# Self-Study: A Three-Helix Minibinder on a DUF371 Domain Protein

## The starting design and how it sits

The target is a DUF371 domain-containing protein from Candidatus Woesearchaeota archaeon, and the sequence shown may be one domain of it.

Target sequence: MYTFTCRGHIGIKGLHATQLAFTKGAHLTAGDHILGIKATFEPEKVQQLLKGKSSVTVHVAIDSIKDTLTASINPGYRHKDEMVFRTGEFTADRILGTKASKGAKQISQELITAASNPESVIVVGLDFQ

The binder is a 63-residue minibinder built from three helices and rich in charged side chains.

Starting design: QEEEGLSEKEIKIIRQALSIVKDEDPEDIFSIAKDLLRQNGIDPSRERLRKIVMEVLEELEKQ

Folding the sequences together gives this model.
Amino acid sequence: MYTFTCRGHIGIKGLHATQLAFTKGAHLTAGDHILGIKATFEPEKVQQLLKGKSSVTVHVAIDSIKDTLTASINPGYRHKDEMVFRTGEFTADRILGTKASKGAKQISQELITAASNPESVIVVGLDFQ
Amino acid sequence: QEEEGLSEKEIKIIRQALSIVKDEDPEDIFSIAKDLLRQNGIDPSRERLRKIVMEVLEELEKQ
């Protein structure tokens, strides 16, 4: 499992029905789909790890609050700052997963509430299969 | 206050992340710590990784 961290932000609202994302960026002006900022993932490492894999399980945790989603891997994922999951089949360079089982709106409200706290540390695990 | 190339803030983030996963299997804890350290520019030897993880876990037990 490949693990990285994000931080919370007051703008994390969990409103997007079809997208969920993590960003390496430090600022959030519109965050309907963003679940964490200041993400520490290594894009080149993620690109290496996804090779030959067809699916990913995404584990998200803040303290004891946990949620998961699954997605089909976009083998064309390559982006310096963004990691996006979409419920649909559309692909772009920032999209790691398609046919995702959840967008941001389907993440548990307890986890979204915790992610809205800027002091929260969000632990993300990627299980490539 | 710092462990070779890490700021106090980065060390705090790593401690918080490990506190969240401290109840996982020991192999997962070491794998997670290795990933977090590498993401912060530290590629530790196996012995150094063990020392860092044990120090953090001992600190968490005092809380």

Every structure and every binding outcome below is computed from predicted interfaces; nothing has been measured. The starting design has no settled predicted pose on the target, so none of its contacts can be described with confidence. In each problem the mutant is compared with the reference, meaning the best design so far, and an edit joins the reference only when the mutant is predicted to improve on it. Try to answer before reading the solution.

## Where helix 1 and helix 2 meet the target

Problem: Asp35 lies in helix 2 of the binder. Comment on whether Asp35 to Tyr favours or disfavours binding to the target.

Solution: It is predicted to disfavour binding, by a plain margin. The edit replaces a small, negatively charged side chain with a large aromatic one. Neither the reference nor the mutant has a settled pose, so the contacts cannot explain the drop. The starting design remains the reference.

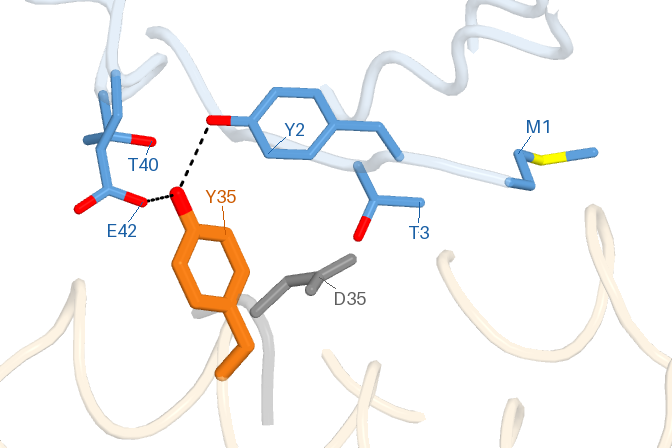
The Asp35 to Tyr edit, with the old side chain in gray, the new one in orange, and target residues Met1, Tyr2, Thr3, Thr40 and Glu42 in blue. In every panel, a dashed line is a polar contact in that particular model; the description keeps to bonds found in a majority of the models.

Problem: Ala17 lies in helix 1. Does the Ala17 to Met variant lose affinity for the target?

Solution: No, it is predicted to gain affinity, and the gain is large. Ala17 had no settled pose to judge. Met17 now has one, yet it only grazes target Thr3 and Val123. The longer, greasier side chain may help helix 1 settle, but contacts this slight do not account for so large a change. Met17 is carried forward in the reference.

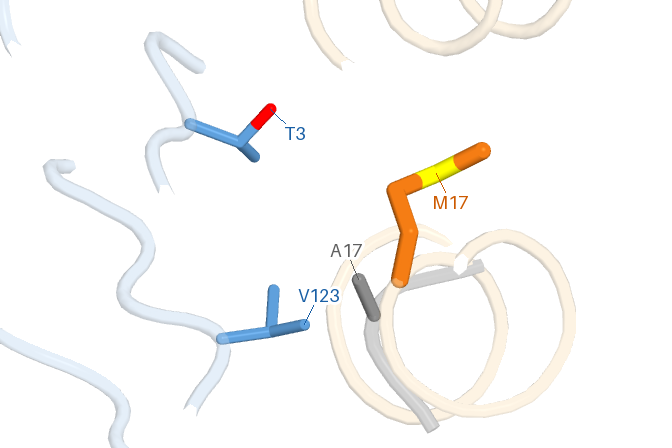
The Ala17 to Met edit, with the old binder laid onto the new pose and target residues Thr3 and Val123 drawn.

Problem: Arg15 is also in helix 1. In what direction, if any, would Arg15 to Lys move binding to the target?

Solution: No direction; predicted binding stays about where it was. Arg15 makes no steady contact with the target in this reference, and neither does Lys15. Both side chains are long and positively charged, so a conservative swap at an unengaged position probably has little to change. The reference keeps Arg15.

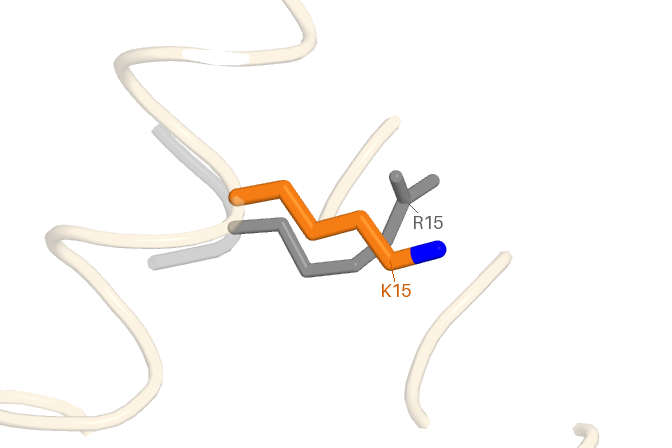
The Arg15 to Lys edit, with no target residue close enough to be drawn.

Problem: Leu36 sits in helix 2. Would the Leu36 to Tyr variant be preferred over the reference for engaging the target?

Solution: No, the reference is predicted to bind far better. Leu36 packs against target Thr3, Phe4 and Thr5, and with Tyr36 the settled pose is gone. Tyr is larger than Leu and carries a polar hydroxyl, so it may simply not suit the space Leu fills. Leu36 stays.

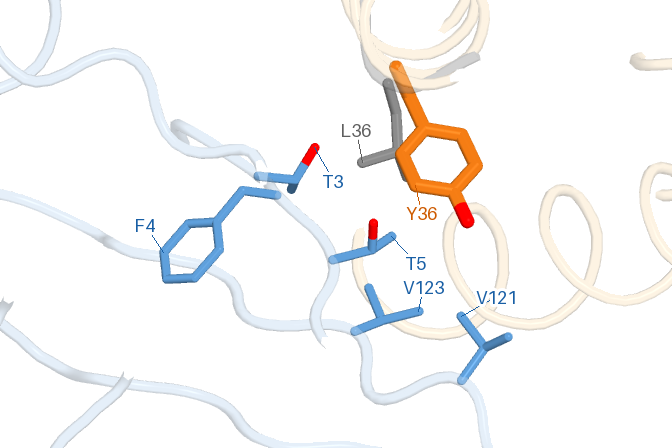
The Leu36 to Tyr edit, with target residues Thr3, Phe4, Thr5, Val121 and Val123 drawn.

Problem: Arg38 is two residues further along helix 2. Hey, Arg38 to Lys: good idea or bad idea for binding?

Solution: Neither, really; predicted binding holds about steady. Arg38 forms a salt bridge with target Glu42, whereas Lys38 makes no steady contact. Losing a salt bridge at no visible cost suggests that this one contributes little to the prediction. The reference keeps Arg38.

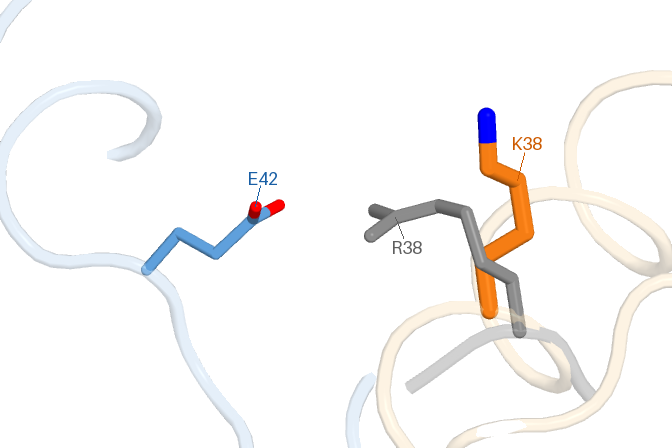
The Arg38 to Lys edit, with target residue Glu42 drawn.

Problem: Return to Leu36 in helix 2, this time with a charged replacement. Can you please tell me, is the Leu36 to Glu variant better, worse, or the same as the reference for binding the target?

Solution: Worse, and by a large predicted margin. Leu36 packs on target Thr3, Phe4 and Thr5; the Glu36 mutant has no settled pose. A negative charge is likely a poor substitute for a greasy side chain packed in this way. Leu36 stays again.

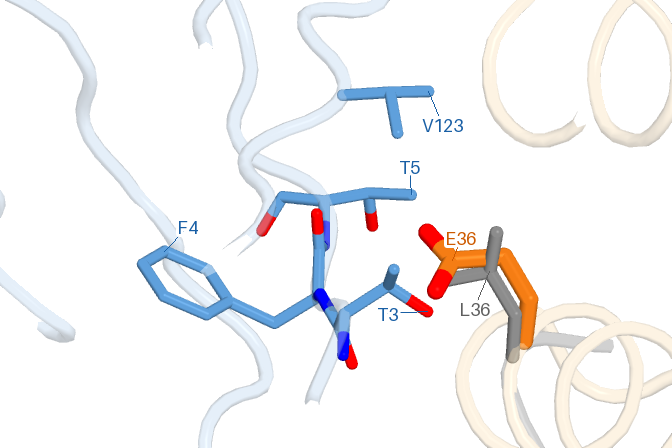
The Leu36 to Glu edit, with the variant laid onto the earlier design's pose and target residues Thr3, Phe4, Thr5 and Val123 drawn.

## The polar stretch near target Asp63 and Lys66

Problem: Gln16 is in helix 1, next to Met17. Comment on whether Gln16 to Ser favours or disfavours binding to the target.

Solution: It is predicted to favour binding. Gln16 packs on target Ile62, Asp63 and Val123 and hydrogen-bonds to the backbone of Asp63 and Val121. Ser16 touches less: it packs on Ala61 and Val123 and keeps only the Asp63 backbone bond. The neighbours shift too. Arg15 now packs on Asp63 and forms a salt bridge with it, and Ile13 packs on Thr5, while Arg38 loses its salt bridge with Glu42 and Leu36 its packing on Thr5. Asp35 also no longer sits near the like-charged Glu42. A smaller side chain at 16 may let the helix sit more favourably. Ser16 joins the reference.

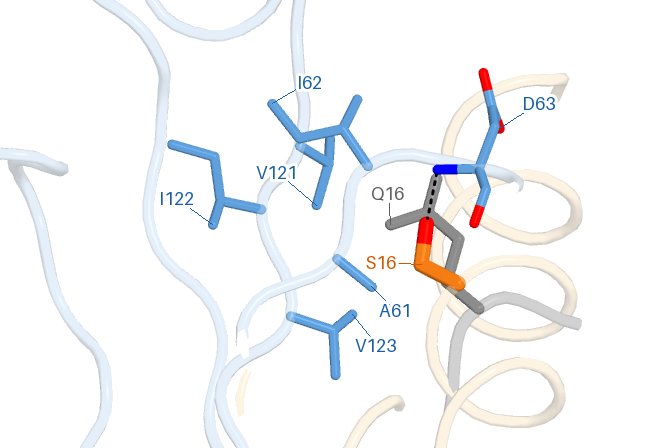
The Gln16 to Ser edit, with target residues Ala61, Ile62, Asp63, Val121, Ile122 and Val123 drawn.

Problem: Ser19 lies one helical turn after Ser16. Does the Ser19 to Met variant lose affinity for the target?

Solution: No, affinity is predicted to be about the same. The side chain of Ser19 hydrogen-bonds to the backbone of target Asp63, while its own backbone hydrogen-bonds to Lys66. Met19 gives up the first bond, keeps the second, and packs on Ser64. The new packing may offset the lost bond. Ser19 remains in the reference.

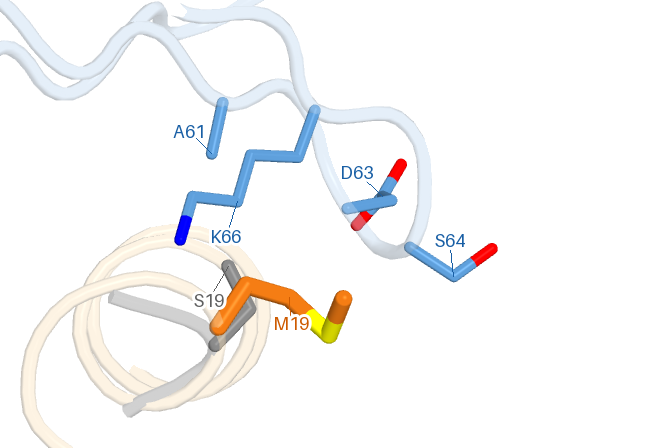
The Ser19 to Met edit, with target residues Ala61, Asp63, Ser64 and Lys66 drawn.

Problem: Consider position 16 in helix 1 again, now occupied by Ser. In what direction, if any, would Ser16 to His move binding to the target?

Solution: Downward, and far, according to the prediction. Ser16 packs on target Ala61 and Val123 and hydrogen-bonds to the Asp63 backbone. The His16 mutant has no settled pose. His is polar like Ser but much bulkier, so size is the likelier problem. Ser16 stays.

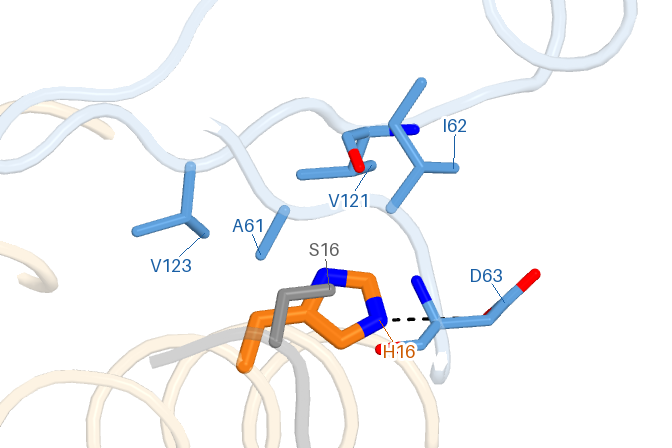
The Ser16 to His edit, with target residues Ala61, Ile62, Asp63, Val121 and Val123 drawn.

## Paired edits across the two helices

Problem: Two edits arrive together: Ser19 to Ala in helix 1 and Ile32 to Thr in helix 2. Would this double variant be preferred over the reference for engaging the target?

Solution: Yes, it is predicted to bind better. Ala19 loses the side-chain bond to the Asp63 backbone but keeps its own backbone bond to Lys66. Thr32 packs on target Thr3, just as Ile32 did. Elsewhere, Ser16 gains a hydrogen bond to the Val121 backbone and Leu36 gains packing on Val123. These gains may matter, but nothing here separates the two edits. Ala19 and Thr32 both join the reference.

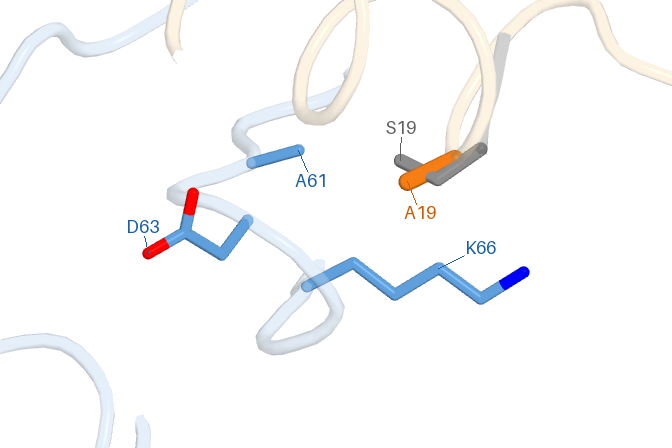
The Ser19 to Ala edit, with target residues Ala61, Asp63 and Lys66 drawn.

Problem: Another pair: Ser16 to Asn in helix 1 and Asn40 to His in helix 2. Hey, this pair: good idea or bad idea for binding?

Solution: Bad idea; binding is predicted to drop a long way. Yet the edited positions look almost untouched. Asn16 keeps all of Ser16's contacts: packing on target Ile62 and Val123, and bonds to the backbone of Asp63 and Val121. His40 keeps Asn40's bond to Thr5 and adds packing on it. The losses are elsewhere: Lys12's bond to the Glu119 backbone, Ile13's packing on Val121 and Arg15's packing on Asp63. Both new side chains are larger, which may disturb the fit, but the share of each is unknown. The reference is unchanged.

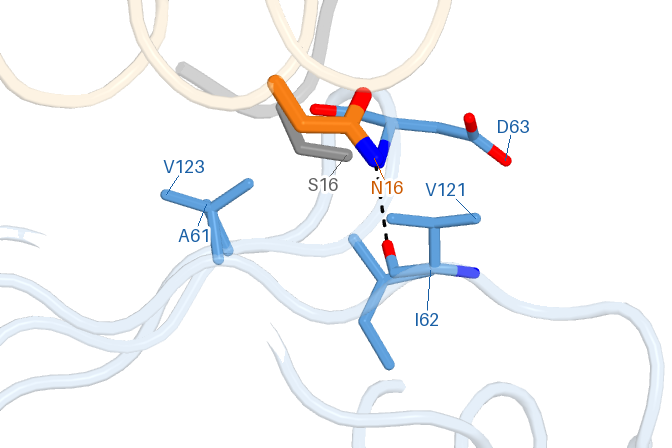
The Ser16 to Asn edit, with target residues Ala61, Ile62, Asp63, Val121 and Val123 drawn.

Problem: One more pair: Ala19 to Tyr in helix 1 and Leu36 to Ile in helix 2. Can you please tell me, is this variant better, worse, or the same as the reference for binding the target?

Solution: Worse, by a large predicted margin. Tyr19 keeps the backbone bond to target Lys66 and adds packing on Asp63 and Ser64. Leu36 had packed on Thr3, Phe4 and Val123; Ile36 packs only on Thr5. Lys12 also loses its contacts with Glu119 and Val121, and Ser16 its bond to the Val121 backbone. The thinner packing at 36 may contribute, though the pair cannot be split. Ala19 and Leu36 stay.

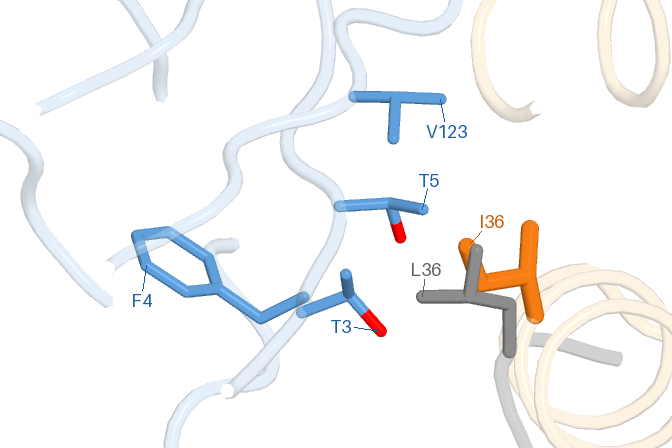
The Leu36 to Ile edit, with target residues Thr3, Phe4, Thr5 and Val123 drawn.

## Toward target Arg7

Problem: Glu8 lies early in helix 1. Comment on whether Glu8 to Arg favours or disfavours binding to the target.

Solution: It is predicted to do neither. Glu8 has no steady contact with the target, and nor does Arg8. Even a full reversal of charge seems to matter little where the side chain engages nothing. The reference keeps Glu8.

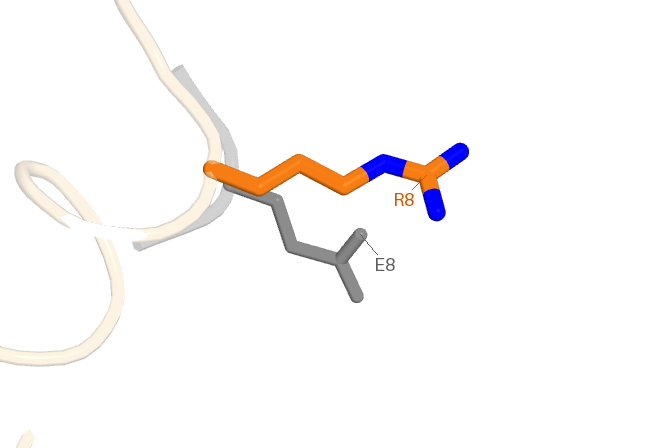
The Glu8 to Arg edit, with no target residue close enough to be drawn.

Problem: Asn40 is in helix 2, and here it is edited alone. Does the Asn40 to Asp variant lose affinity for the target?

Solution: Yes, a large loss of affinity is predicted. Asn40 hydrogen-bonds to target Thr5. Asp40 gives that up for a salt bridge with Arg7, and Gln39 gains a bond to the Thr5 backbone. Against this, Lys12 loses its contacts with Glu119 and Val121, and Ser16 its bond to the Val121 backbone. Opposite charges attract, so the new salt bridge alone would not suggest a drop; the lost bonds may outweigh it. Asn40 stays.

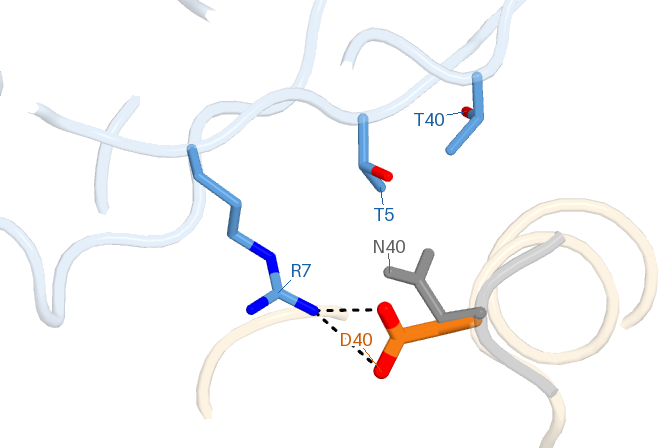
The Asn40 to Asp edit, with target residues Thr5, Arg7 and Thr40 drawn.

Problem: Lys9 follows Glu8 in helix 1. In what direction, if any, would Lys9 to Phe move binding to the target?

Solution: Upward, according to the prediction. Lys9 sits close to target Arg7, positive beside positive. Phe9 removes that clash of charge and packs on both Arg7 and Val121. Leu36 regains packing on Thr5, while Ile13 loses its packing on Val121. Trading repulsion for aromatic packing is a likely reason for the gain. Phe9 joins the reference.

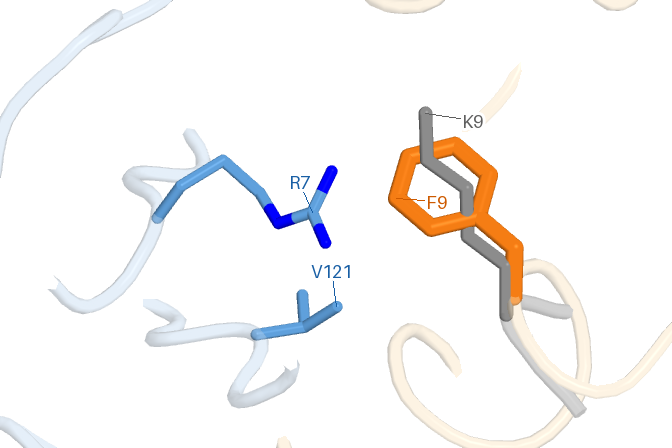
The Lys9 to Phe edit, with target residues Arg7 and Val121 drawn.

## Along helix 1 and out to the third helix

Problem: Arg15 in helix 1 is edited again, now to an uncharged residue. Would the Arg15 to Ile variant be preferred over the reference for engaging the target?

Solution: No, the reference is predicted to bind better, by a plain margin. Arg15 now packs on target Asp63 and forms a salt bridge with it; Ile15 keeps only the packing. Ser16 also loses its bond to the Val121 backbone. Losing a positive charge beside a negative one is a likely cause. Arg15 stays.

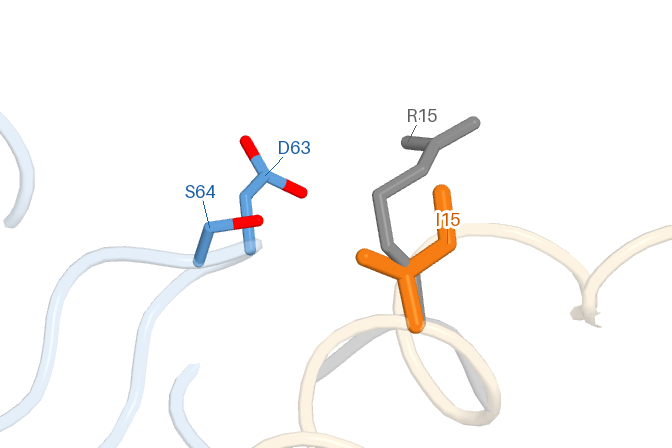
The Arg15 to Ile edit, with target residues Asp63 and Ser64 drawn.

Problem: Val21 is near the end of helix 1. Hey, Val21 to Ile: good idea or bad idea for binding?

Solution: Neither, really. Binding is predicted to hold about steady. Val21 only brushes target Met1, and Ile21 does the same. The two side chains are alike in character, and one extra carbon probably adds little to so light a contact. Val21 stays.

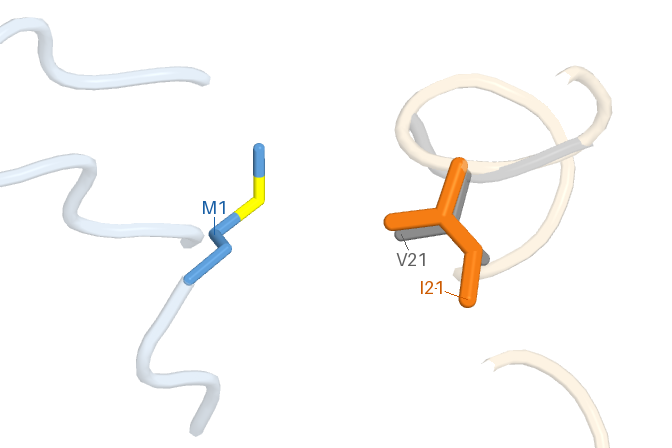
The Val21 to Ile edit, with target residue Met1 drawn.

Problem: Ser16 to His returns, now on a reference that also carries Ala19, Thr32 and Phe9. Can you please tell me, is this variant better, worse, or the same as the reference for binding the target?

Solution: Worse, again by a large predicted margin. This time the pose holds, and His16 seems to gain: it keeps Ser16's packing on target Ile62 and Val123 and its bonds to the Asp63 and Val121 backbone, then adds packing on Asp63 and Val121 and a bond to the Asp63 side chain. The one clear loss is Phe9's packing on Arg7. The contacts do not explain the size of the drop, though the bulk of His remains a plausible cause. Ser16 stays.

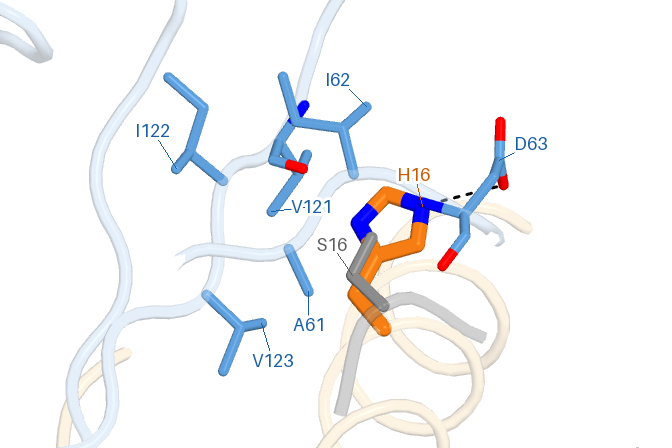
The Ser16 to His edit on the later reference, with target residues Ala61, Ile62, Asp63, Val121, Ile122 and Val123 drawn.

Problem: Two edits come together: Gly5 to Pro in the loop before helix 1 and Leu57 to Ala in helix 3. Comment on whether the pair favours or disfavours binding to the target.

Solution: It is predicted to do neither. None of the four side chains involved makes steady contact with the target, and the only listed change is that Leu36 loses its packing on Thr5. Positions away from the interface probably have little direct say, although two small opposing effects could also cancel. The reference keeps Gly5 and Leu57.

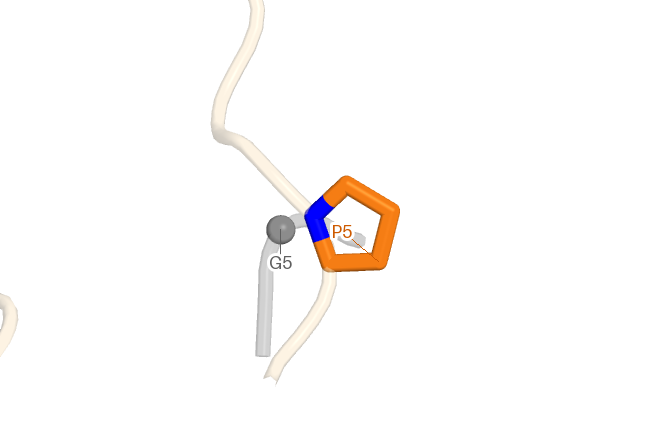
The Gly5 to Pro edit, with no target residue close enough to be drawn.

## The resulting complex

The best design overall carries five edits: Lys9 to Phe, Gln16 to Ser, Ala17 to Met, Ser19 to Ala and Ile32 to Thr. It is predicted to bind far better than the starting design, and its modelled interface is a confident one.

Final design: QEEEGLSEFEIKIIRSMLAIVKDEDPEDIFSTAKDLLRQNGIDPSRERLRKIVMEVLEELEKQ

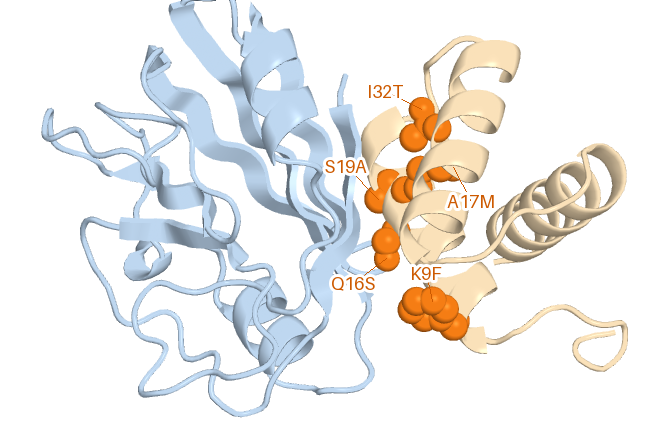
The whole final complex, with the target in pale blue, the binder in pale orange, and the side chains that differ from the start as orange spheres.

## What this target wants from a binder

The predictions favor a binder that lays helices 1 and 2 across the target's strands, with greasy side chains in the middle and selected polar contacts around them. In helix 2, position 36 calls for Leu, which packs on target Thr3, Phe4, Thr5 and Val123. Tyr and Glu there are each predicted to be far worse, and Ile fares badly too, though only alongside Tyr19. In helix 1, Ile20 packs on Met1, His59, Ala61 and Val123; it was never varied, so its importance is inferred from contacts alone.

Position 16 favors a small polar side chain that reaches the backbone of Asp63 and Val121. Ser is predicted to beat Gln, and His fails twice; Asn also fails, but only together with His40. Position 19 appears tolerant of Ser or Met, and Ala does well in company with Thr32. What persists through every change there is the residue's own backbone bond to Lys66.

Charge should match its surroundings. Near Asp63, a positive Arg15 is favored over Ile. Near Arg7, aromatic Phe9 is favored over positive Lys. Yet a salt bridge is no guarantee: Asp40 gains one with Arg7 and is still predicted to be far worse than Asn40, while the bridge from Arg38 to Glu42 can be lost without apparent cost.

The things to avoid, then, are bulk at position 16, charge or an aromatic ring at position 36, and a negative charge at position 40. Edits at positions that do not touch the target, such as 8, are predicted to change little. Met17 is the reminder to stay humble: it brings a large predicted gain that its own faint contacts do not explain.